A protein built to lie against RNA poses an awkward chemical problem: its hydrophobic side chains sit among long, flexible, positively charged ones, and a binder has to accommodate both. The target here is such a protein, the bacterial small ribosomal subunit protein bS20, and the binder is a 126-residue nanobody facing its helices.

Target sequence: MPHTRSAKKNMRKSHKARLRNRSAKSAMRTAIRKVLASSSPEEATEALRRATSVIDRTAKKGIIHKNTAARYKSRLARIVQNLVQA

Starting nanobody: QVQLQESGGGLVQAGGSLRLSCAASGRSLSTFNVGWYRQAPGKEREFVATITYSGVTDYADSVKGRFTISRDNAKNTVYLQMNSLKPEDTAVYYCAAVGSVEPRRVYRRPSEYTYWGQGTQVTVSS

Backbone model:
Amino acid sequence: MPHTRSAKKNMRKSHKARLRNRSAKSAMRTAIRKVLASSSPEEATEALRRATSVIDRTAKKGIIHKNTAARYKSRLARIVQNLVQA
Amino acid sequence: QVQLQESGGGLVQAGGSLRLSCAASGRSLSTFNVGWYRQAPGKEREFVATITYSGVTDYADSVKGRFTISRDNAKNTVYLQMNSLKPEDTAVYYCAAVGSVEPRRVYRRPSEYTYWGQGTQVTVSS
């Protein structure tokens, strides 16, 4: 039984997944930072739309839990709402 | 727009203590991670300490056990208590802030921070 070949395949799959996850999380964090750095209601609203899309895609890929995604979106939406209504 | 203003720098003898303050205006720091960085002449900016908006802290190895970062959201201010100061700690100290929704995720790289103060000089004489 070639267990070495099976272990080698599992290690390659795990490494590929880690690289994809790290890249996706980095992109998500960049989008979130743009929302929180927004200086106008218009900028913030557009940044929120983009960040929501990235967060949803990240969750759909299983990279973050859906509850985590919901929490991030809720917090961002509340922050933007306060900027727009001020 | 977050404006950051450092204070508390000065001249101190080795073994002494200083407390730096980073006061923010424009927006509340309650959604921001705040970090301290330092730069000595001819050197690159160096990470010193960071605190997340939820209070999780991280420190450079060179300052662990000697420096303590803390925050007071009611005063919109972050502090760096510096004890057992060494001549090697001589630098301009900068505070920096970045918004976050990840309560335990620390950021160490200066490029990750959005807002920066103008710096305060700390000089440790032997």
């Amino acid at each position: 039984m070639p267990h070495t070949r099976s272990a080698k395949k599992n290690m390659r799959k795990s490494h590929k997944a880690r690289l994809r996850n790290r890249s996706a999380k980095s992109a998500m964090r960049t989008a979130i930072r743009k929302v929180l750095a927004s200086s106008s209601p218009e900028e913030a609203t557009e940044a929120l739309r983009r960040a929501t899309s990235v967060i949803d895609r990240t969750a759909k890929k299983g990279i973050i839990h859906k509850n985590t995604a919901a929490r991030y979106k809720s917090r961002l939406a509340r922050i933007v709402q306060n900027l727009v209504q001020a | 727009q977050v404006q950051l203003q450092e204070s508390g720098g000065g001249l101190v003898q080795a073994g002494g203590s200083l407390r730096l303050s980073c006061a923010a205006s424009g927006r509340s720091l309650s959604t921001f991670n705040v970090g301290w960085y330092r730069q000595a002449p001819g050197k690159e900016r160096e990470f010193v300490a960071t605190i997340t908006y939820s209070g999780v802290t991280d420190y450079a190895d060179s300052v662990k056990g000697r420096f303590t970062i803390s925050r007071d959201n009611a005063k919109n201010t972050v502090y760096l208590q510096m004890n057992s100061l060494k001549p090697e700690d001589t630098a301009v100290y900068y505070c920096a802030a970045v918004g976050s929704v990840e309560p335990r995720r620390v950021y160490r790289r200066p490029s990750e921070y959005t807002y920066w103060g103008q710096g305060t000089q700390v000089t440790v004489s032997s």

Nothing here is measured, and every structure and outcome comes from a predictive model. Residues are numbered sequentially along each chain, not by an antibody scheme. Each round makes substitutions in the current lead, the best design so far.

## Round 1: positions 27 and 102

Per the model, R27->M with E102->I probably impairs recognition of the target. In the current lead, R27 in CDR1 hydrogen-bonds to the backbone of target L36, and E102 in CDR3 forms a salt bridge with target R29 while touching target Y72. Neither hydrophobic replacement can make those polar bonds, a plausible cost, though the variant cannot be placed reliably.

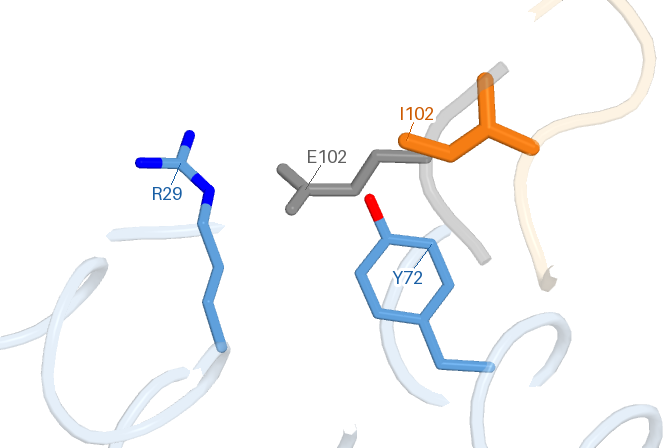
E102->I near target R29 and Y72, with the old side chain gray, the new one orange and target residues blue. These views use one predicted model apiece and draw its polar contacts as dashes; only those that persist from model to model count as bonds in the text.

## Round 2: positions 53 and 101

Under Y53->Q and V101->G, the interface is predicted to become much weaker. Y53 in CDR2 rests against target R75, while V101 in CDR3 nestles among target I32, Y72, R75 and L76. No dependable pose emerges, but losing both an aromatic ring and a branched side chain presumably strips away important packing.

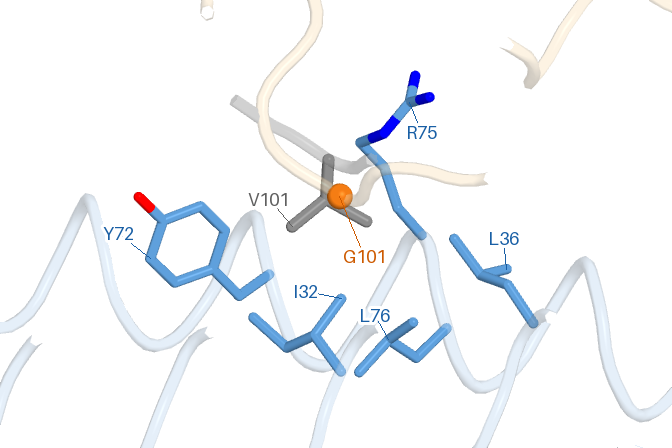
V101->G among target I32, L36, Y72, R75 and L76.

## Round 3: positions 31, 102 and 115

Judged against the current lead, combining T31->S, E102->A and Y115->W confers diminished predicted binding. These substitutions trim the CDR1 residue touching target I79, remove the charge paired with target R29, and replace a CDR3 tyrosine bonded to the backbone of target A37. The resulting geometry is uncertain, and any of the three could be responsible.

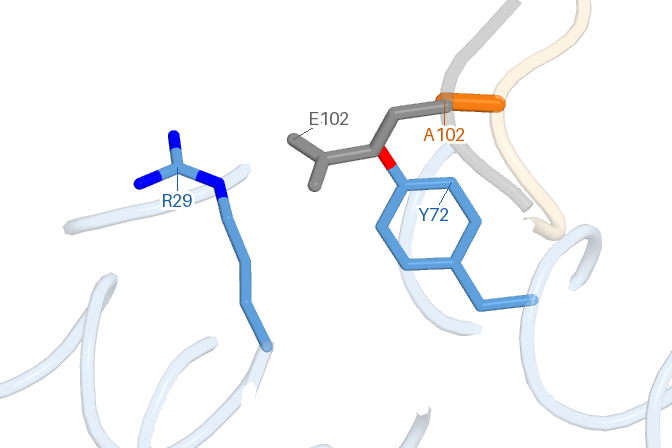
E102->A beside target R29 and Y72.

## Round 4: position 31

Per the model, T31->D probably enhances recognition of the target. Aspartate keeps threonine's contact with target I79 and adds a salt bridge to target R75. A short acidic side chain seems to suit this border between hydrophobic and basic surface, and the variant becomes the current lead.

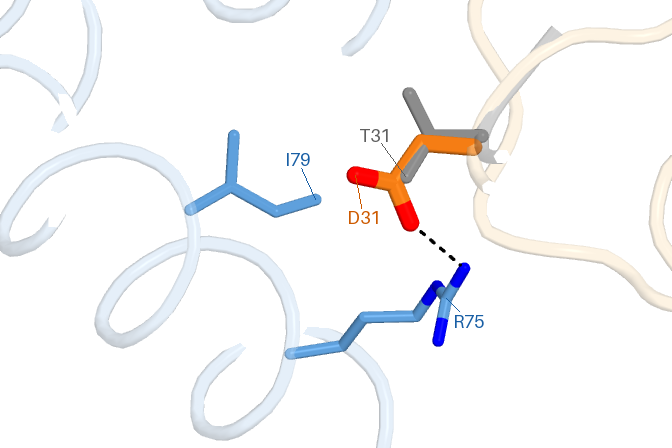
T31->D with target R75 and I79.

## Round 5: positions 31, 99 and 105

Under D31->Y, G99->Q and R105->K, the modelled interface becomes much weaker. Y31 trades the salt bridge for packing along target R75 and R78, still touching I79. In CDR3, Q99 leans on target L36, which glycine only grazes, and position 105 leaves target R29. The nanobody shifts and loses contacts made by its R27, Y53 and V98, perhaps to accommodate the added bulk.

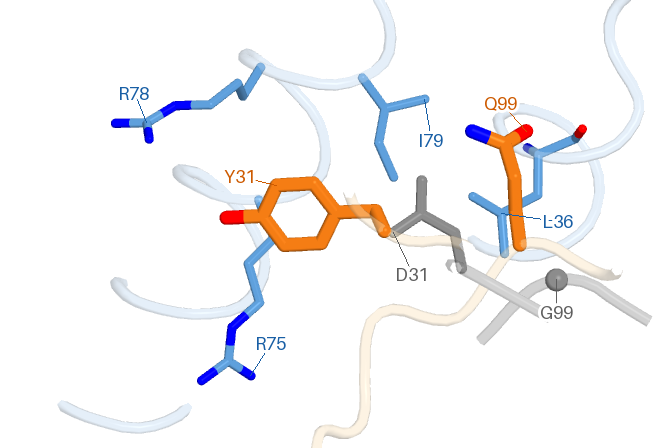
D31->Y and G99->Q with target L36, R75, R78 and I79.

## Round 6: positions 99, 100 and 107

Against the current lead, the CDR3 set G99->A, S100->Y and Y107->P lowers predicted binding. A99 hardly reaches target L36, and P107 gives up tyrosine's packing on target R29. The pose moves, gaining hydrogen bonds from binder Y100 and D31 but shedding contacts from binder R27, V98 and E102. The gains apparently fail to cover the losses.

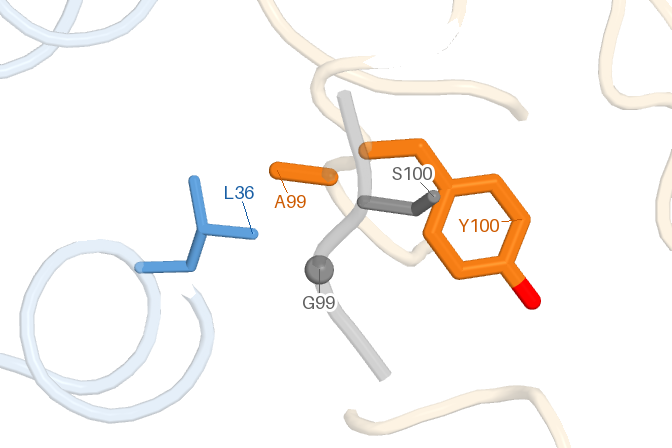
S100->Y and G99->A near target L36.

## Round 7: positions 28 and 105

Per the model, S28->N with R105->Y probably enhances recognition, and both pass into the current lead. Neither N28 in CDR1 nor Y105 holds a lasting contact with the target. Removing a positive charge near target R29 may relieve repulsion, although the two substitutions are not tested separately.

The interface also rearranges. Binder D31 and S100 gain backbone hydrogen bonds with target R75, and D31 bonds to target N82. D31 loses its salt bridge, while binder R27 and V98 release target L36 and R33, respectively.

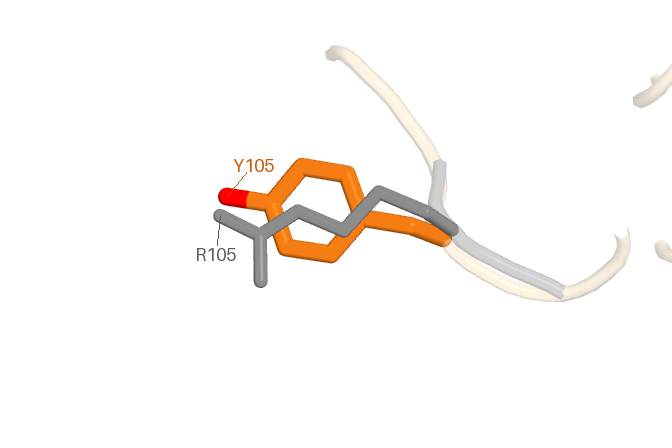
R105->Y, with the old binder laid onto the new pose and no target residue near enough to draw.

## Round 8: position 101

Under V101->I, the interface is expected to become much weaker. Isoleucine touches the same target residues as valine: I32, Y72, R75 and L76. Meanwhile, binder D31 exchanges its backbone hydrogen bond with target R75 for a salt bridge. These contacts do not explain so large a penalty for one extra carbon.

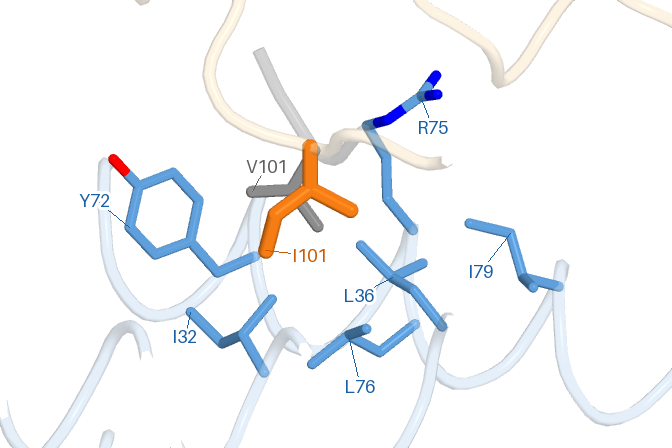
V101->I among target I32, L36, Y72, R75, L76 and I79.

## Round 9: positions 31 and 101

Judged against the current lead, D31->V with V101->I confers diminished computed binding. V31 stays on target I79 but lacks D31's hydrogen bonds to target R75 and N82. I101 keeps valine's neighbours and adds a backbone bond to target R75. The setback is milder than with V101->I alone, suggesting that V31 helps accommodate the isoleucine.

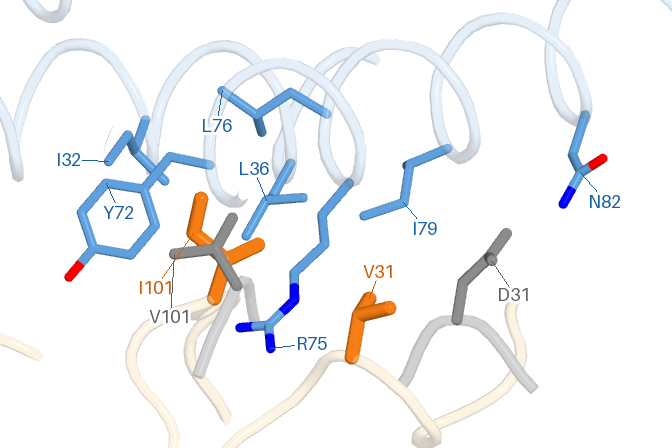
V101->I and D31->V with target residues including I32, Y72, R75, I79 and N82.

## Round 10: positions 31, 99 and 101

Per the model, combining D31->V, G99->L and V101->I probably enhances recognition, and all three enter the current lead. Where glycine merely brushes target L36, leucine packs against both L36 and I79. Only G99->L separates this variant from the previous one, so it earns the credit in this background, probably by bridging two hydrophobic side chains.

I101 retains the same packing partners, and V31 lies against target R78, I79 and N82 while keeping the backbone bond to R75. Binder R27 and N28 gain hydrogen bonds to target N82, and binder E102 forms a salt bridge with target R71.

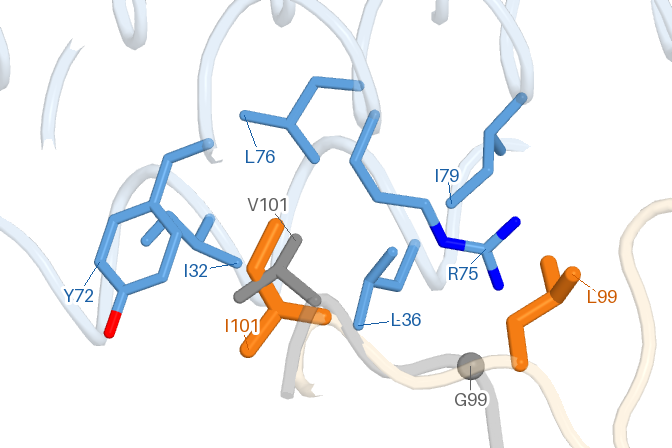
V101->I and G99->L with target I32, L36, Y72, R75, L76 and I79.

## Round 11: positions 31 and 102

Under V31->Y and E102->D, the predicted interface becomes much weaker. With no trustworthy pose, the reasons remain conjecture. Tyrosine may be too large for valine's place beside target I79, and aspartate may be too short to reproduce glutamate's salt bridge to target R71 and hydrogen bond to target Y72.

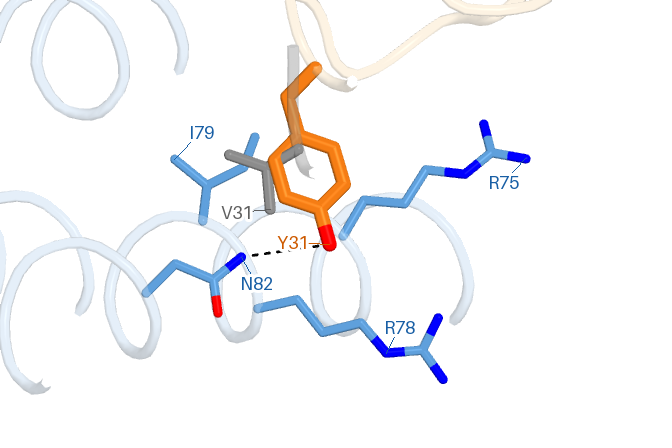
V31->Y beside target R75, R78, I79 and N82.

## Round 12: positions 31, 53 and 99

Compared with the current lead, V31->D, Y53->W and L99->R together reduce predicted binding. D31 recovers its salt bridge to target R75, and W53 rests on that arginine as tyrosine does. R99 touches target L36 and bonds to the backbone there and at S38, but abandons target I79. Binder R27 and N28 also lose their bonds to target N82. The new polar contacts seem a poor exchange.

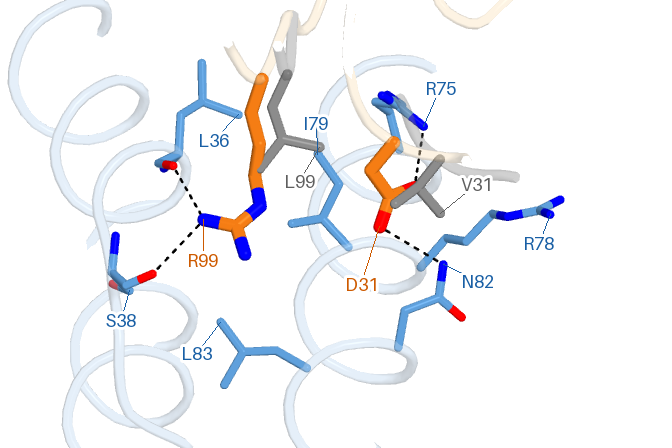
V31->D and L99->R with target residues including L36, S38, R75, I79 and N82.

## Round 13: positions 101 and 102

Per the model, I101->F with E102->S probably impairs recognition. Phenylalanine meets the same target residues as isoleucine, whereas serine loses glutamate's hold on target R71 and Y72. That loss is the visible explanation, but a poorer fit of the ring cannot be excluded.

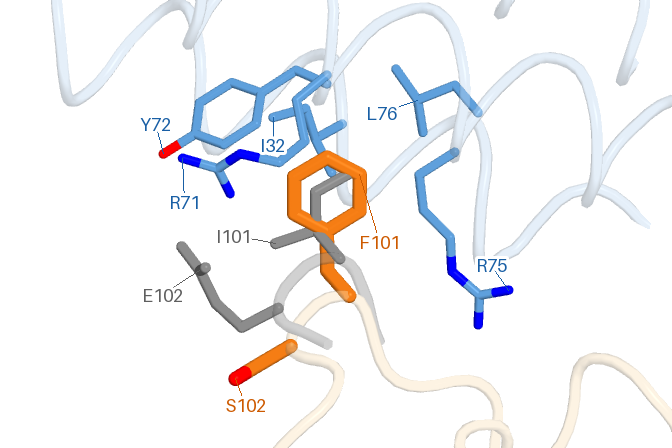
I101->F and E102->S with target I32, R71, Y72, R75 and L76.

## Round 14: positions 53, 100 and 101

Under Y53->G, S100->F and I101->A, the computed interface becomes much weaker. All three original residues contact target R75, and I101 also occupies the hydrophobic patch beside it. The variant has no reliable placement, but it plausibly loses packing at two positions while crowding the third.

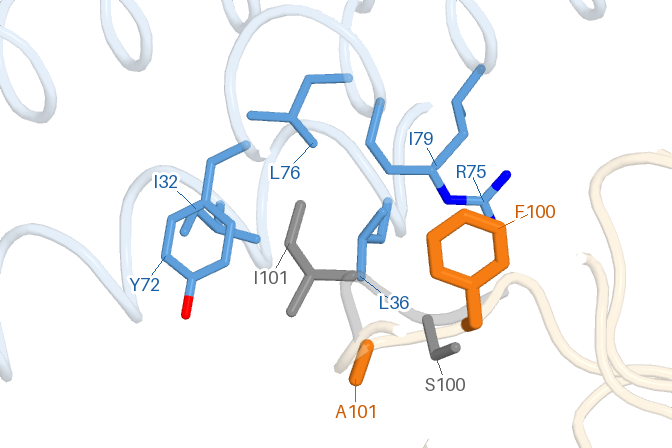
I101->A and S100->F, laid onto the earlier design's pose, with target I32, L36, Y72, R75, L76 and I79.

## Round 15: position 100

Judged against the current lead, S100->W confers greatly diminished predicted binding. S100 makes a backbone hydrogen bond with target R75, and the model finds no convincing arrangement once tryptophan replaces it. A large ring may keep the loop from approaching closely, which fits the setbacks in variants carrying tyrosine or phenylalanine here.

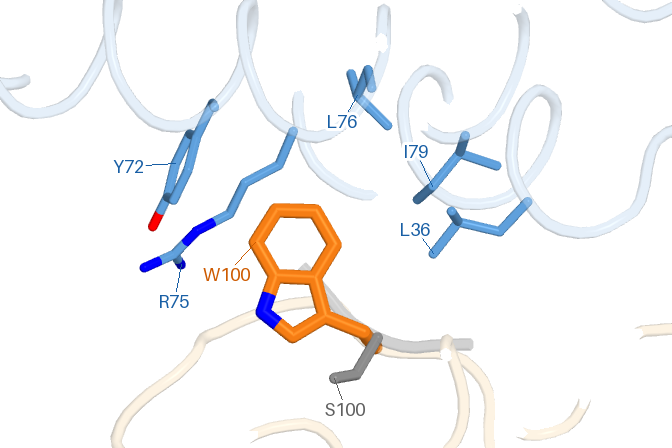
S100->W near target L36, Y72, R75, L76 and I79.

## Round 16: position 26

Per the model, G26->M probably leaves recognition about the same. Glycine and methionine alike only skim target A86 from this CDR1 position, so the longer side chain appears to find little to grip. The substitution is not kept.

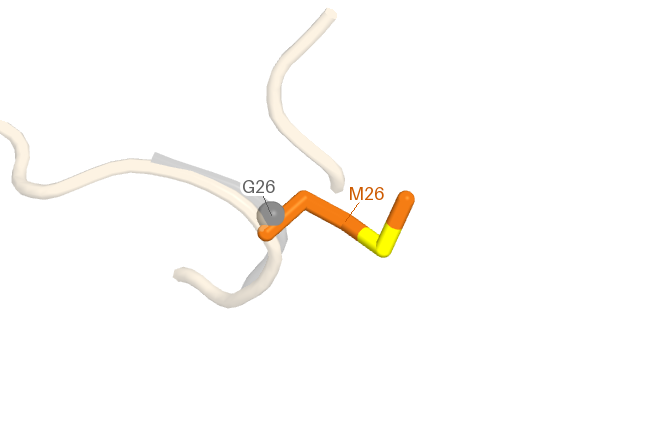
G26->M, with no target residue close enough to draw.

## What this target wants

The best design is that of round 10, predicted to bind far better than the starting nanobody. Its net substitutions are S28->N, T31->V, G99->L, V101->I and R105->Y.

Final nanobody: QVQLQESGGGLVQAGGSLRLSCAASGRNLSVFNVGWYRQAPGKEREFVATITYSGVTDYADSVKGRFTISRDNAKNTVYLQMNSLKPEDTAVYYCAAVLSIEPRYVYRRPSEYTYWGQGTQVTVSS

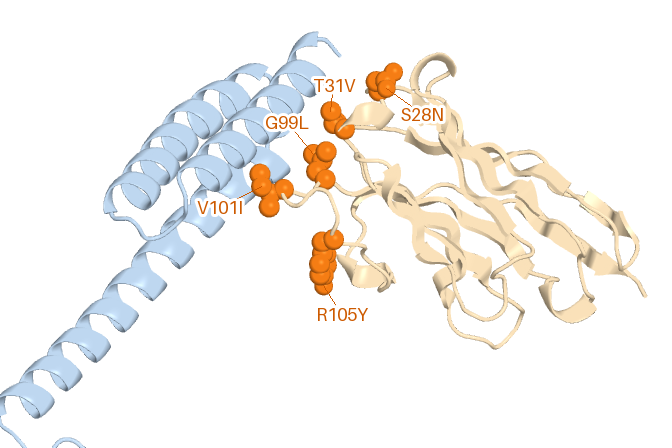
The final complex, with the target pale blue, the binder pale orange and side chains that differ from the start as orange spheres.

The predictions favor an aliphatic centre: binder L99 across target L36 and I79, binder V31 against target R78, I79 and N82, and binder I101 among target I32, Y72, R75 and L76. These choices depend on context. Isoleucine at 101 appears in an improved design only alongside V31 and L99, while aspartate serves well at 31 in the starting background.

Around that centre, they favor keeping glutamate at 102 for target R71 and Y72, tyrosine at 53 and a small serine at 100 for target R75, and binder R27 and N28 for target N82. A neutral residue at 105 may also help.

They disfavor aromatic bulk at 100. Less certainly, because the evidence comes from combined substitutions, they also disfavor tyrosine at 31, long polar side chains at 99, shrinking 53 or 101, and replacing the glutamate at 102.